Side-chain swaps in an antibody Fv against a DUF5619 domain-containing protein

The starting design was an antibody Fv whose heavy chain (HC) and light chain (LC) both lay against the strands and adjoining loops of its target, a DUF5619 domain-containing protein. All structures and binding effects described here were predicted by computation rather than measured.

Target: MAIDFTQSEIDTIKKHIDGRWQKKDHGVHMGDIEVGGEEKPAAVWEDGYYTFVVLKIADGKYKNMFYFMRDKRFDTGTDEYTDLDECVDSIMKAQADFSLSKNTKGLKVEINKE

Starting design: VH: QVQLQESGAEVMKPGASVKISCKATGYTREEYFDEWVKQRPGHGLEWIGEIIPPYDEEYYNEKFKGKATFTADTSSNTAYMQLSSLTSEDSAVYYCARGRNPMEYWGQGTTLTVSS VL: DIELTQSPATLSVTPGDSVSLSCRASQSVFFMLHWYQQKSHESPRLLIKYALFKMSGIPSRFSGSGSGTDFTLSINSVETEDFGMYFCQQDNTELRTFGGGTKLEIK

This is the structural model for those sequences.
């Protein structure tokens, strides 16, 4: 059976996005991304020069990343989250820290890696 | 409603230079890329490069370094591309495009004809 | 440079047929691939971003799939307004590159 984000999970992701950018109408794009020959649910949203991705890799397991300037990919250094709130919160905080300083401690740089 | 309006068609002699403009209206986001794309019949679409006015940065496809020069006037929301030392190989339709990552908004195209 | 190879170069169909257009990358672009439609004498139009996400106003008969090196644009029940050129484009590198295009034409 293919996995998908539940409505509760979608609402959780949107709550974090709305909490940060309430003055902007940020859409969240939901779809399946093929990873390792299998389709995995993804939530994708954008702000300025940043693109955020949250993947559901299994029931109760999540992965995050953000892109800067289209091609520079970053994550938090954690390969798997079991708490969706933490997954979304941590990547958004990591991006905010990146944009305010050049200090990327806790970020894993994976440019052009698949 | 976002609209990108390019300057009109140009007929130029070899060796001349031309400057194509692209004026954006209705675009309200502060972050964007202004992209330039070349299309010749039978050659598809070719990315020339981009200018990022909020960061004052430019990136060129290596094939067009020395051929194309980008500038922008943020007060008029207009991007420019200058093509120098024109040859018949430069005859094409030139598009500007704007967006954040993918090229969401496109100009109508500027046809450039270089003939002796 | 990442090369994008689109196939077939030309696809002749009757309205109502369903079709799949292929885009293959010389190396992985993850999901950083976009699809454009260009009708005769028009500018390109962004159809799908990030392999999967239809832009606002794009008919439900269009869908995208794939990641890594193999990508597909699908059109279920082609309509007469769908004829034209289709291009893929990748953003996984500083250099943006386009595929050579697929011409969708009436049989």
């Amino acid at each position: 059976m293919a996995i998908d984000f539940t409505q509760s999970e979608i609402d959780t992701i949107k709550k974090h996005i709305d909490g940060r950018w309430q003055k902007k109408d940020h859409g969240v794009h939901m779809g399946d991304i093929e990873v390792g020959g299998e389709e995995k649910p993804a939530a994708v949203w954008e702000d300025g020069y940043y693109t955020f991705v949250v993947l559901k890799i299994a029931d109760g397991k999540y992965k995050n990343m953000f892109y800067f300037m289209r091609d520079k990919r970053f994550d938090t250094g954690t390969d798997e989250y079991t708490d969706l709130d933490e997954c979304v919160d941590s990547i958004m905080k990591a991006q905010a820290d990146f944009s305010l300083s050049k200090n990327t401690k806790g970020l894993k740089v994976e440019i052009n890696k698949e | 409603q976002v609209q990108l309006q390019e300057s009109g068609a140009e007929v130029m002699k070899p060796g001349a230079s031309v400057k194509i403009s692209c004026k954006a209206t209705g675009y309200t986001r502060e972050e964007y890329f202004d992209e330039w794309v070349k299309q010749r019949p039978g050659h598809g679409l070719e990315w020339i490069g981009e200018i990022i006015p909020p960061y004052d940065e430019e990136y060129y496809n290596e094939k067009f370094k020395g051929k194309a020069t980008f500038t922008a006037d943020t007060s008029s929301n207009t991007a420019y591309m200058q093509l120098s030392s024109l040859t018949s190989e430069d005859s094409a339709v030139y598009y500007c495009a704007r967006g954040r990552n993918p090229m969401e908004y496109w100009g109508q195209g500027t046809t450039l004809t270089v003939s002796s | 440079d990442i090369e994008l190879t689109q196939s077939p170069a030309t696809l002749s169909v009757t309205p109502g047929d369903s079709v799949s257009l292929s885009c293959r990358a010389s190396q992985s672009v993850f999901f950083m691939l976009h699809w454009y439609q260009q009708k005769s004498h028009e500018s390109p139009r962004l159809l799908i971003k990030y392999a999967l996400f239809k832009m606002s106003g794009i008919p439900s008969r269009f869908s995208g799939s794939g990641s890594g090196t193999d990508f597909t644009l699908s059109i279920n029940s082609v309509e007469t307004e769908d004829f034209g050129m289709y291009f893929c484009q990748q953003d996984n590198t500083e250099l943006r590159t386009f595929g050579g295009g697929t011409k969708l034409e009436i049989k």

Numbering is sequential along each chain, and residues without an HC or LC label belong to the target. The HC gathered around G48, Y49, M69 and R70. The LC covered a largely hydrophobic patch at I33, V44, V53 and Y67, and both chains bonded to E46 and T51. Each candidate was compared with the template, the best design up to that point.

The first candidate carried LC S28G, at a CDR-L1 serine with no steady target contact. For binding to the target, the swap was predicted to be neutral. Glycine made no lasting contact either, so the lost hydroxyl probably mattered little.

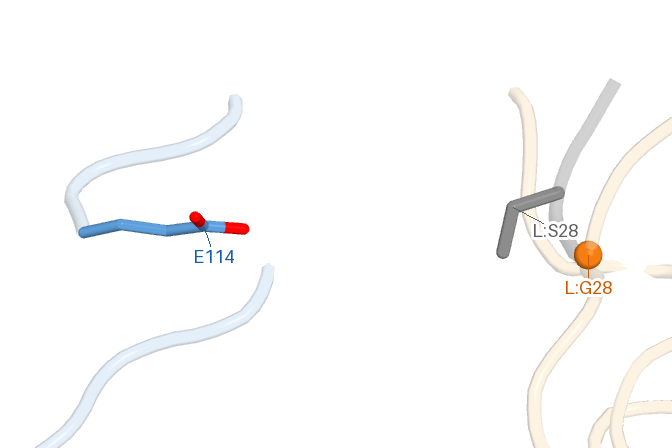
LC S28G near target E114, with the old side chain in gray, the new one in orange and target residues in blue. Only one of the repeated predictions is pictured each time, with dashes for its possible hydrogen bonds; the text goes by what most predictions agree on, which may be fewer bonds.

HC Y32I and LC Y50R came together. The first tyrosine hydrogen-bonded to Y49 through its backbone, and the second packed against and hydrogen-bonded to E46 and T51. Predicted binding after the pair was weaker. HC I32 only grazed Y49, while LC R50 formed a salt bridge with E46 but lacked the old hydrogen bonds. Either loss could have been responsible.

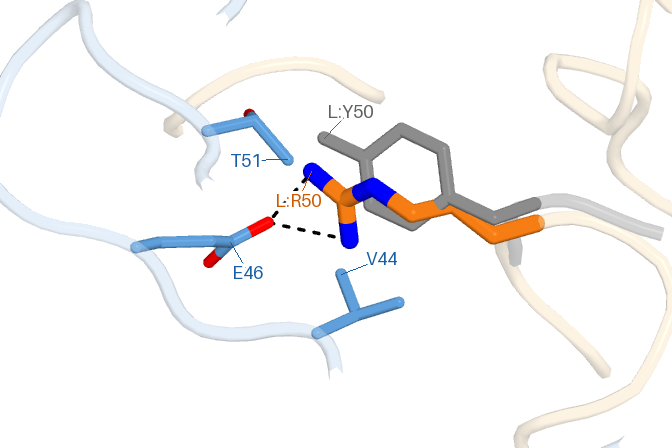
LC Y50R with target V44, E46 and T51.

HC Y55D and LC L52D replaced a CDR-H2 tyrosine resting on Y49, F68 and M69 and a CDR-L2 leucine lying over G31, D32 and I33. Under these swaps, modelled affinity went down sharply. No reliable pose emerged. Burying carboxylates against mostly nonpolar surfaces was a plausible cost, though neither swap was tested alone.

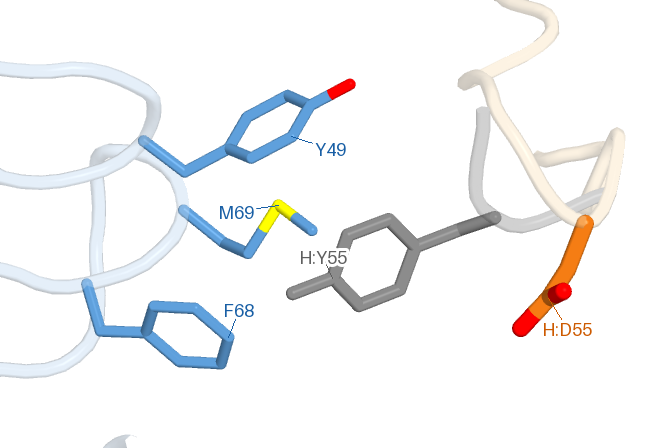
HC Y55D, laid onto the earlier design's pose, with target Y49, F68 and M69.

HC E31L changed a CDR-H1 glutamate that packed against G48 and Y49. For binding, the swap was computed to be detrimental. Leucine touched the same residues, and a distant backbone hydrogen bond from LC E94 to R70 disappeared. The local contacts did not explain the result.

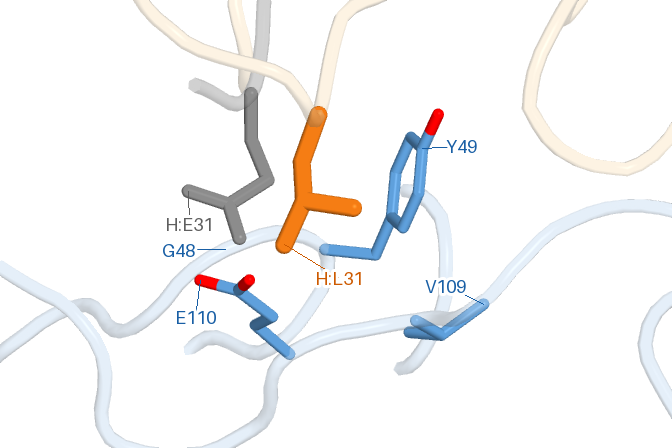
HC E31L with target G48 and Y49.

HC Y55L was paired with HC R100N. The tyrosine touched Y49, F68 and M69, and the CDR-H3 arginine formed a salt bridge with E46 and hydrogen bonds to T51 and the G48 backbone. Expected binding afterwards was about the same. HC L55 still reached Y49 and M69, and HC N100 kept only the bond to G48, suggesting that the salt bridge was dispensable.

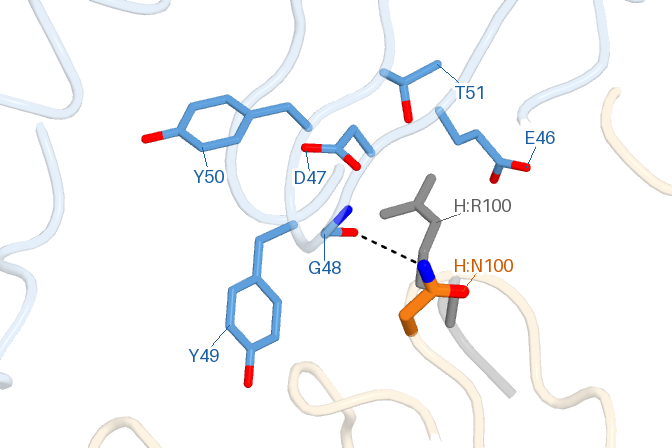
HC R100N with target E46, G48 and T51.

HC R100M then replaced the same arginine, with its links to E46, G48 and T51, on its own. Predicted affinity held steady. Methionine simply rested on G48. The arginine's polar bonds may have barely repaid the cost of stripping water from its charge.

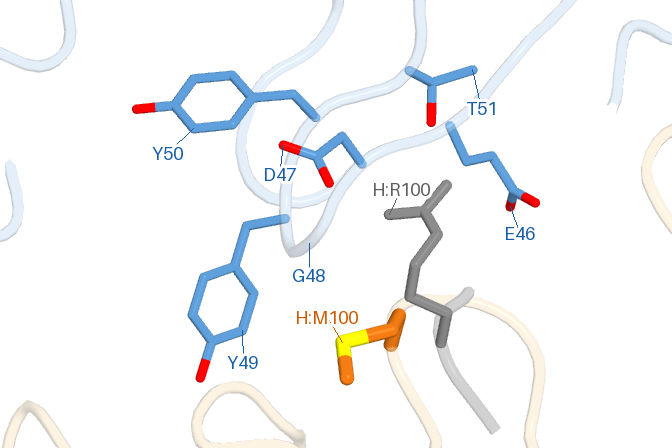
HC R100M with target E46, G48 and T51.

LC F31Y added a hydroxyl to the CDR-L1 ring seated among I33, V44, V53 and Y67. The swap was predicted to be highly detrimental to binding. The model could not place the Fv with confidence, perhaps because this hydrophobic patch offered neither room nor a partner for the hydroxyl.

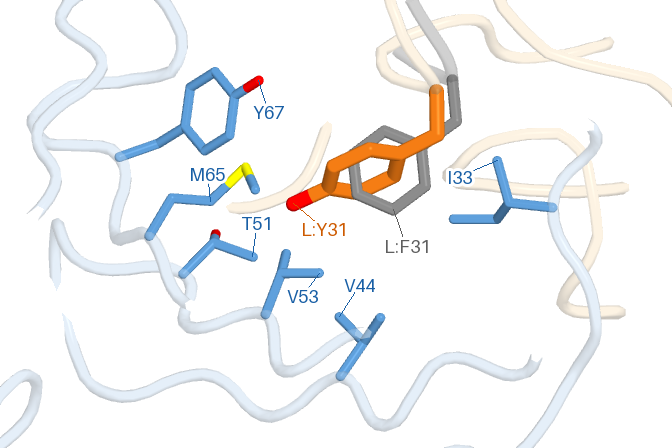
LC F31Y with target I33, V44, V53 and Y67.

HC F33M exchanged a CDR-H1 ring that lay against Y49, M69 and R70. Modelled binding after the swap was stronger, and this candidate became the template. Methionine kept Y49 and M69 but no longer touched R70. Its flexible chain may have fitted the space more easily than a rigid ring.

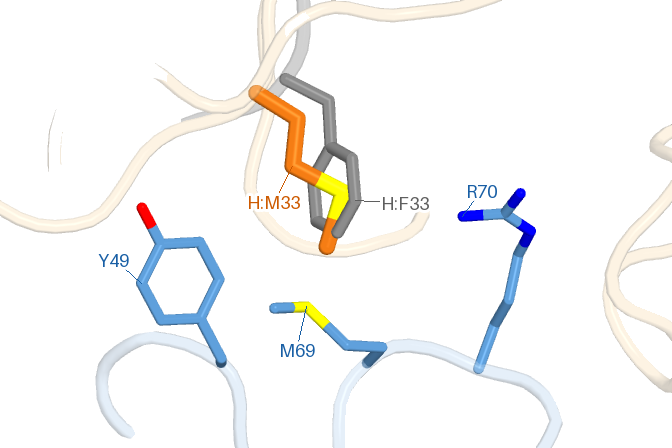
HC F33M with target Y49, M69 and R70.

LC F53V and LC T93V altered a phenylalanine covering H29, M30 and V44 and a CDR-L3 threonine whose backbone bonded to R70. Under the pair, computed affinity went down. LC V53 reached only H29, and LC V93 merely brushed R70 and D71. Reduced coverage, the missing bond or both could have accounted for the decline.

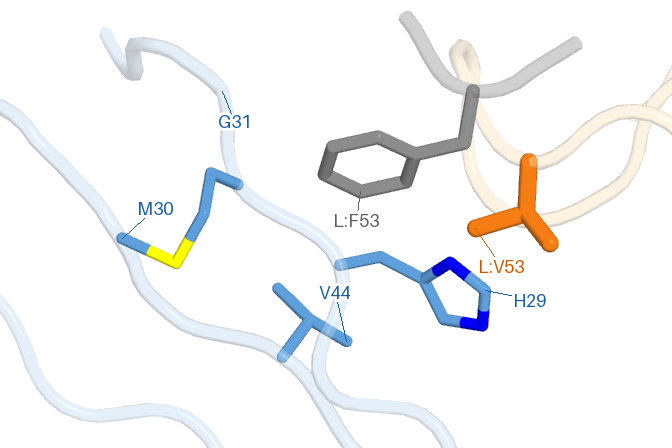
LC F53V with target H29, M30 and V44.

LC E94H and LC R96G changed CDR-L3 residues that each sat near a like charge, D71 and R70 respectively. The glutamate's backbone also bonded to R70, and the arginine packed against it. For binding, the pair was predicted to be detrimental. LC H94 rested on D71 without that bond, and LC G96 hardly reached R70. Lost contact and a looser loop possibly outweighed both the relief of repulsion and a new salt bridge from HC E35 to R70.

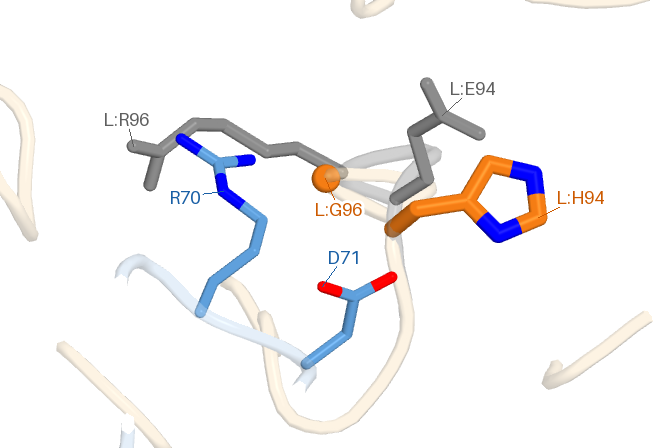
LC E94H and LC R96G with target R70 and D71.

HC Y55L returned alone, replacing a tyrosine that now touched K102 as well as Y49, F68 and M69. Expected binding was about the same. Leucine retained only Y49, so nonpolar contact with that ring may have been enough.

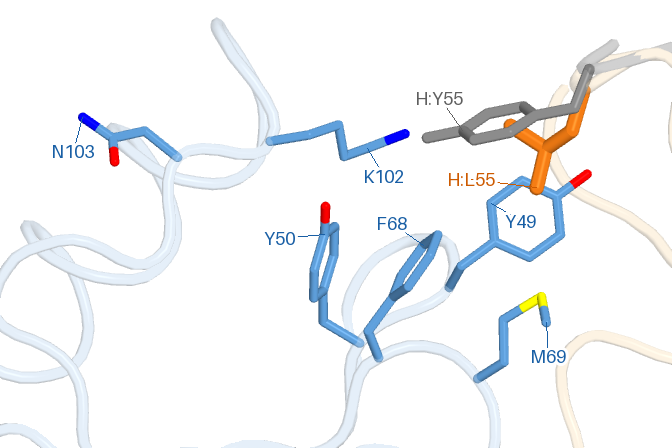
HC Y55L with target Y49, F68, M69 and K102.

HC R100E and HC N101V came together in CDR-H3. In this template the arginine packed only on G48, and the asparagine hovered at the edge of E46, Y49, T51, M69 and R70. Under these swaps, predicted affinity went up, and both were carried forward. HC E100 stayed on G48, while HC V101 settled against Y49 and M69. The added hydrophobic packing was a plausible cause, but the valine was never tested alone.

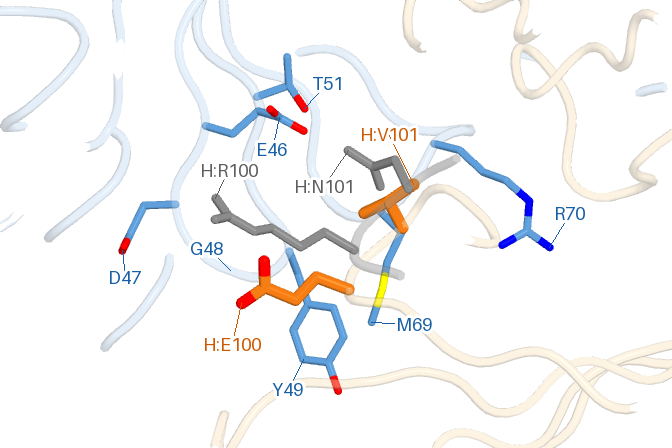
HC R100E and HC N101V with target G48, Y49 and M69.

HC Y55P replaced the tyrosine lying against Y49, F68, M69 and K102, which by then also hydrogen-bonded to that lysine. For binding, the swap was computed to be severely detrimental. Proline made no steady contact, and HC V101 lost M69. Unlike leucine, proline failed to hold Y49, and its constrained backbone may have distorted the loop.

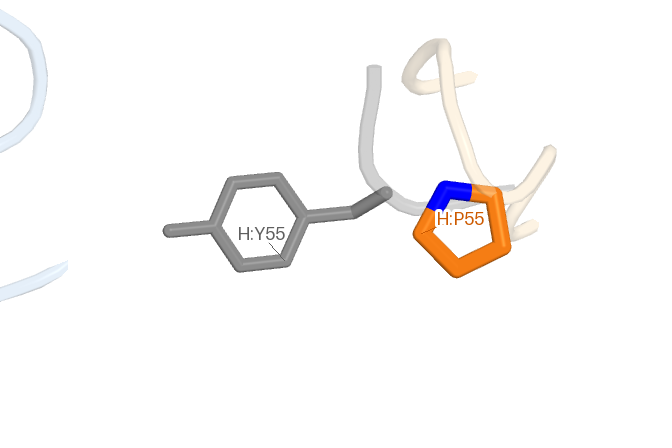
HC Y55P, with the old binder laid onto the new pose and no target residue close enough to be drawn.

LC L95K placed a charge at a CDR-L3 position with no steady target contact. Modelled binding was essentially unchanged. Lysine also stayed clear of the target, which probably explained the tolerance.

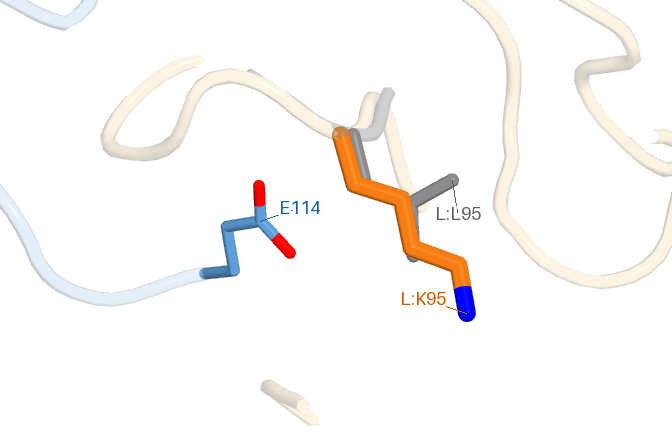
LC L95K near target E114.

LC F31I replaced the ring touching I33, V44, T51, V53 and Y67. Under this swap, predicted affinity went up, and the candidate became the template. Isoleucine touched only I33, but neighboring LC F30 gained V53. Together with the tyrosine result, this suggested a crowded site better suited to a compact nonpolar side chain.

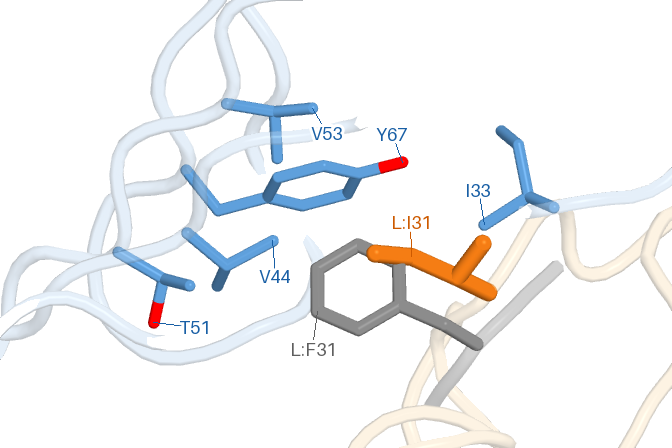
LC F31I with target I33, V44, T51, V53 and Y67.

HC E50W and LC Y50M removed a CDR-H2 salt bridge to R70 and the tyrosine's hydrogen bonds to E46 and T51. For binding, the pair was predicted to be beneficial, and both swaps entered the template. HC W50 packed against M69 and LC M50 against V44 and E46, while HC E57 gained a salt bridge with K102. Nonpolar packing apparently made up for the lost polar bonds, though each swap's share was unknown.

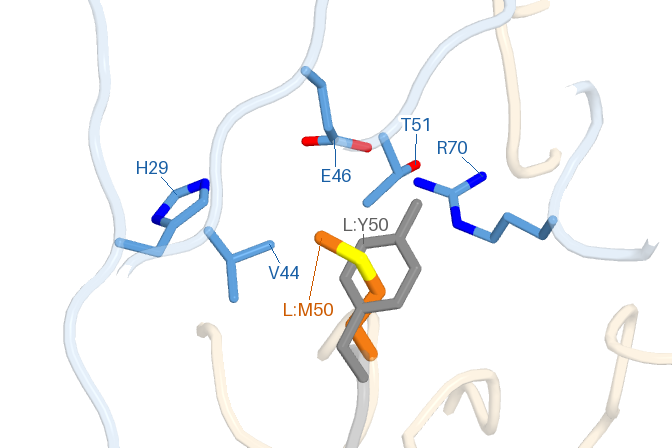
LC Y50M with target V44, E46 and T51.

LC M50N and LC N92Q changed that methionine on V44 and E46 and a CDR-L3 asparagine hydrogen-bonded to N112 and the R70 backbone. Computed binding after the pair was far weaker. LC N50 bonded to E46 but left V44, and the longer LC Q92 only skimmed Y67, R70 and D71. Lost packing, lost hydrogen bonds or both were likely responsible.

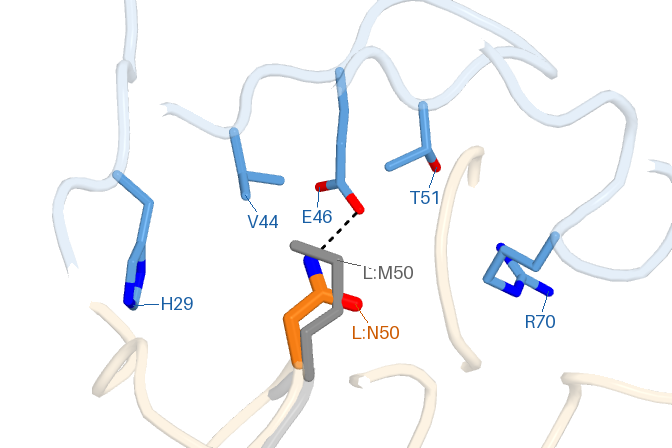
LC M50N with target V44, E46 and T51.

The best design overall carried HC F33M, E50W, R100E and N101V with LC F31I and Y50M. It was predicted to bind far better than the starting design, with a confidently modelled interface.

Final design: VH: QVQLQESGAEVMKPGASVKISCKATGYTREEYMDEWVKQRPGHGLEWIGWIIPPYDEEYYNEKFKGKATFTADTSSNTAYMQLSSLTSEDSAVYYCARGEVPMEYWGQGTTLTVSS VL: DIELTQSPATLSVTPGDSVSLSCRASQSVFIMLHWYQQKSHESPRLLIKMALFKMSGIPSRFSGSGSGTDFTLSINSVETEDFGMYFCQQDNTELRTFGGGTKLEIK

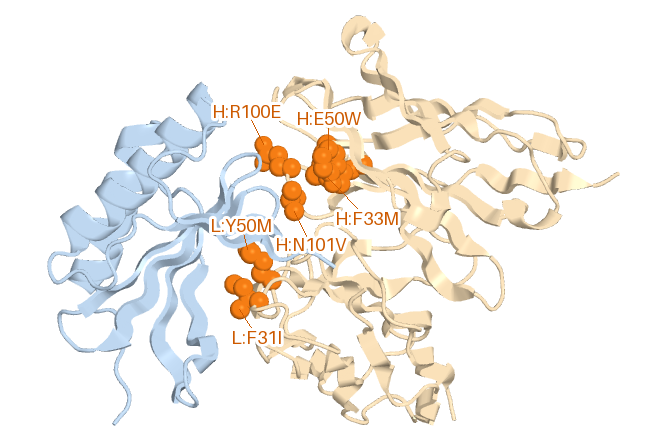
The final complex, with the target in pale blue, the binder in pale orange and side chains that differ from the start as orange spheres.

Overall, the predictions favored well-fitted nonpolar contact in two areas. Around target Y49, M69 and R70, they favored methionine at HC 33, tyrosine or leucine at HC 55 and, within paired swaps, tryptophan at HC 50 and valine at HC 101. Across I33, V44, V53 and Y67, they favored isoleucine at LC 31, accompanied by phenylalanines at LC 30 and 53 and methionine at LC 50. Polar anchors bordered these areas in the best design: LC K49 with E46, HC E57 with K102, and LC D91, N92, E94 and R96 with R70 to K72 and N112. HC 100 accepted varied side chains, and LC 28 and 95 tolerated their swaps.

The predictions argued against tyrosine at LC 31, proline at HC 55 and leucine at HC 31. Less certainly, because the evidence came from pairs, they disfavored aspartates at HC 55 and LC 52, arginine or asparagine at LC 50, valine at LC 53, isoleucine at HC 32, and disturbing the contacts of CDR-L3.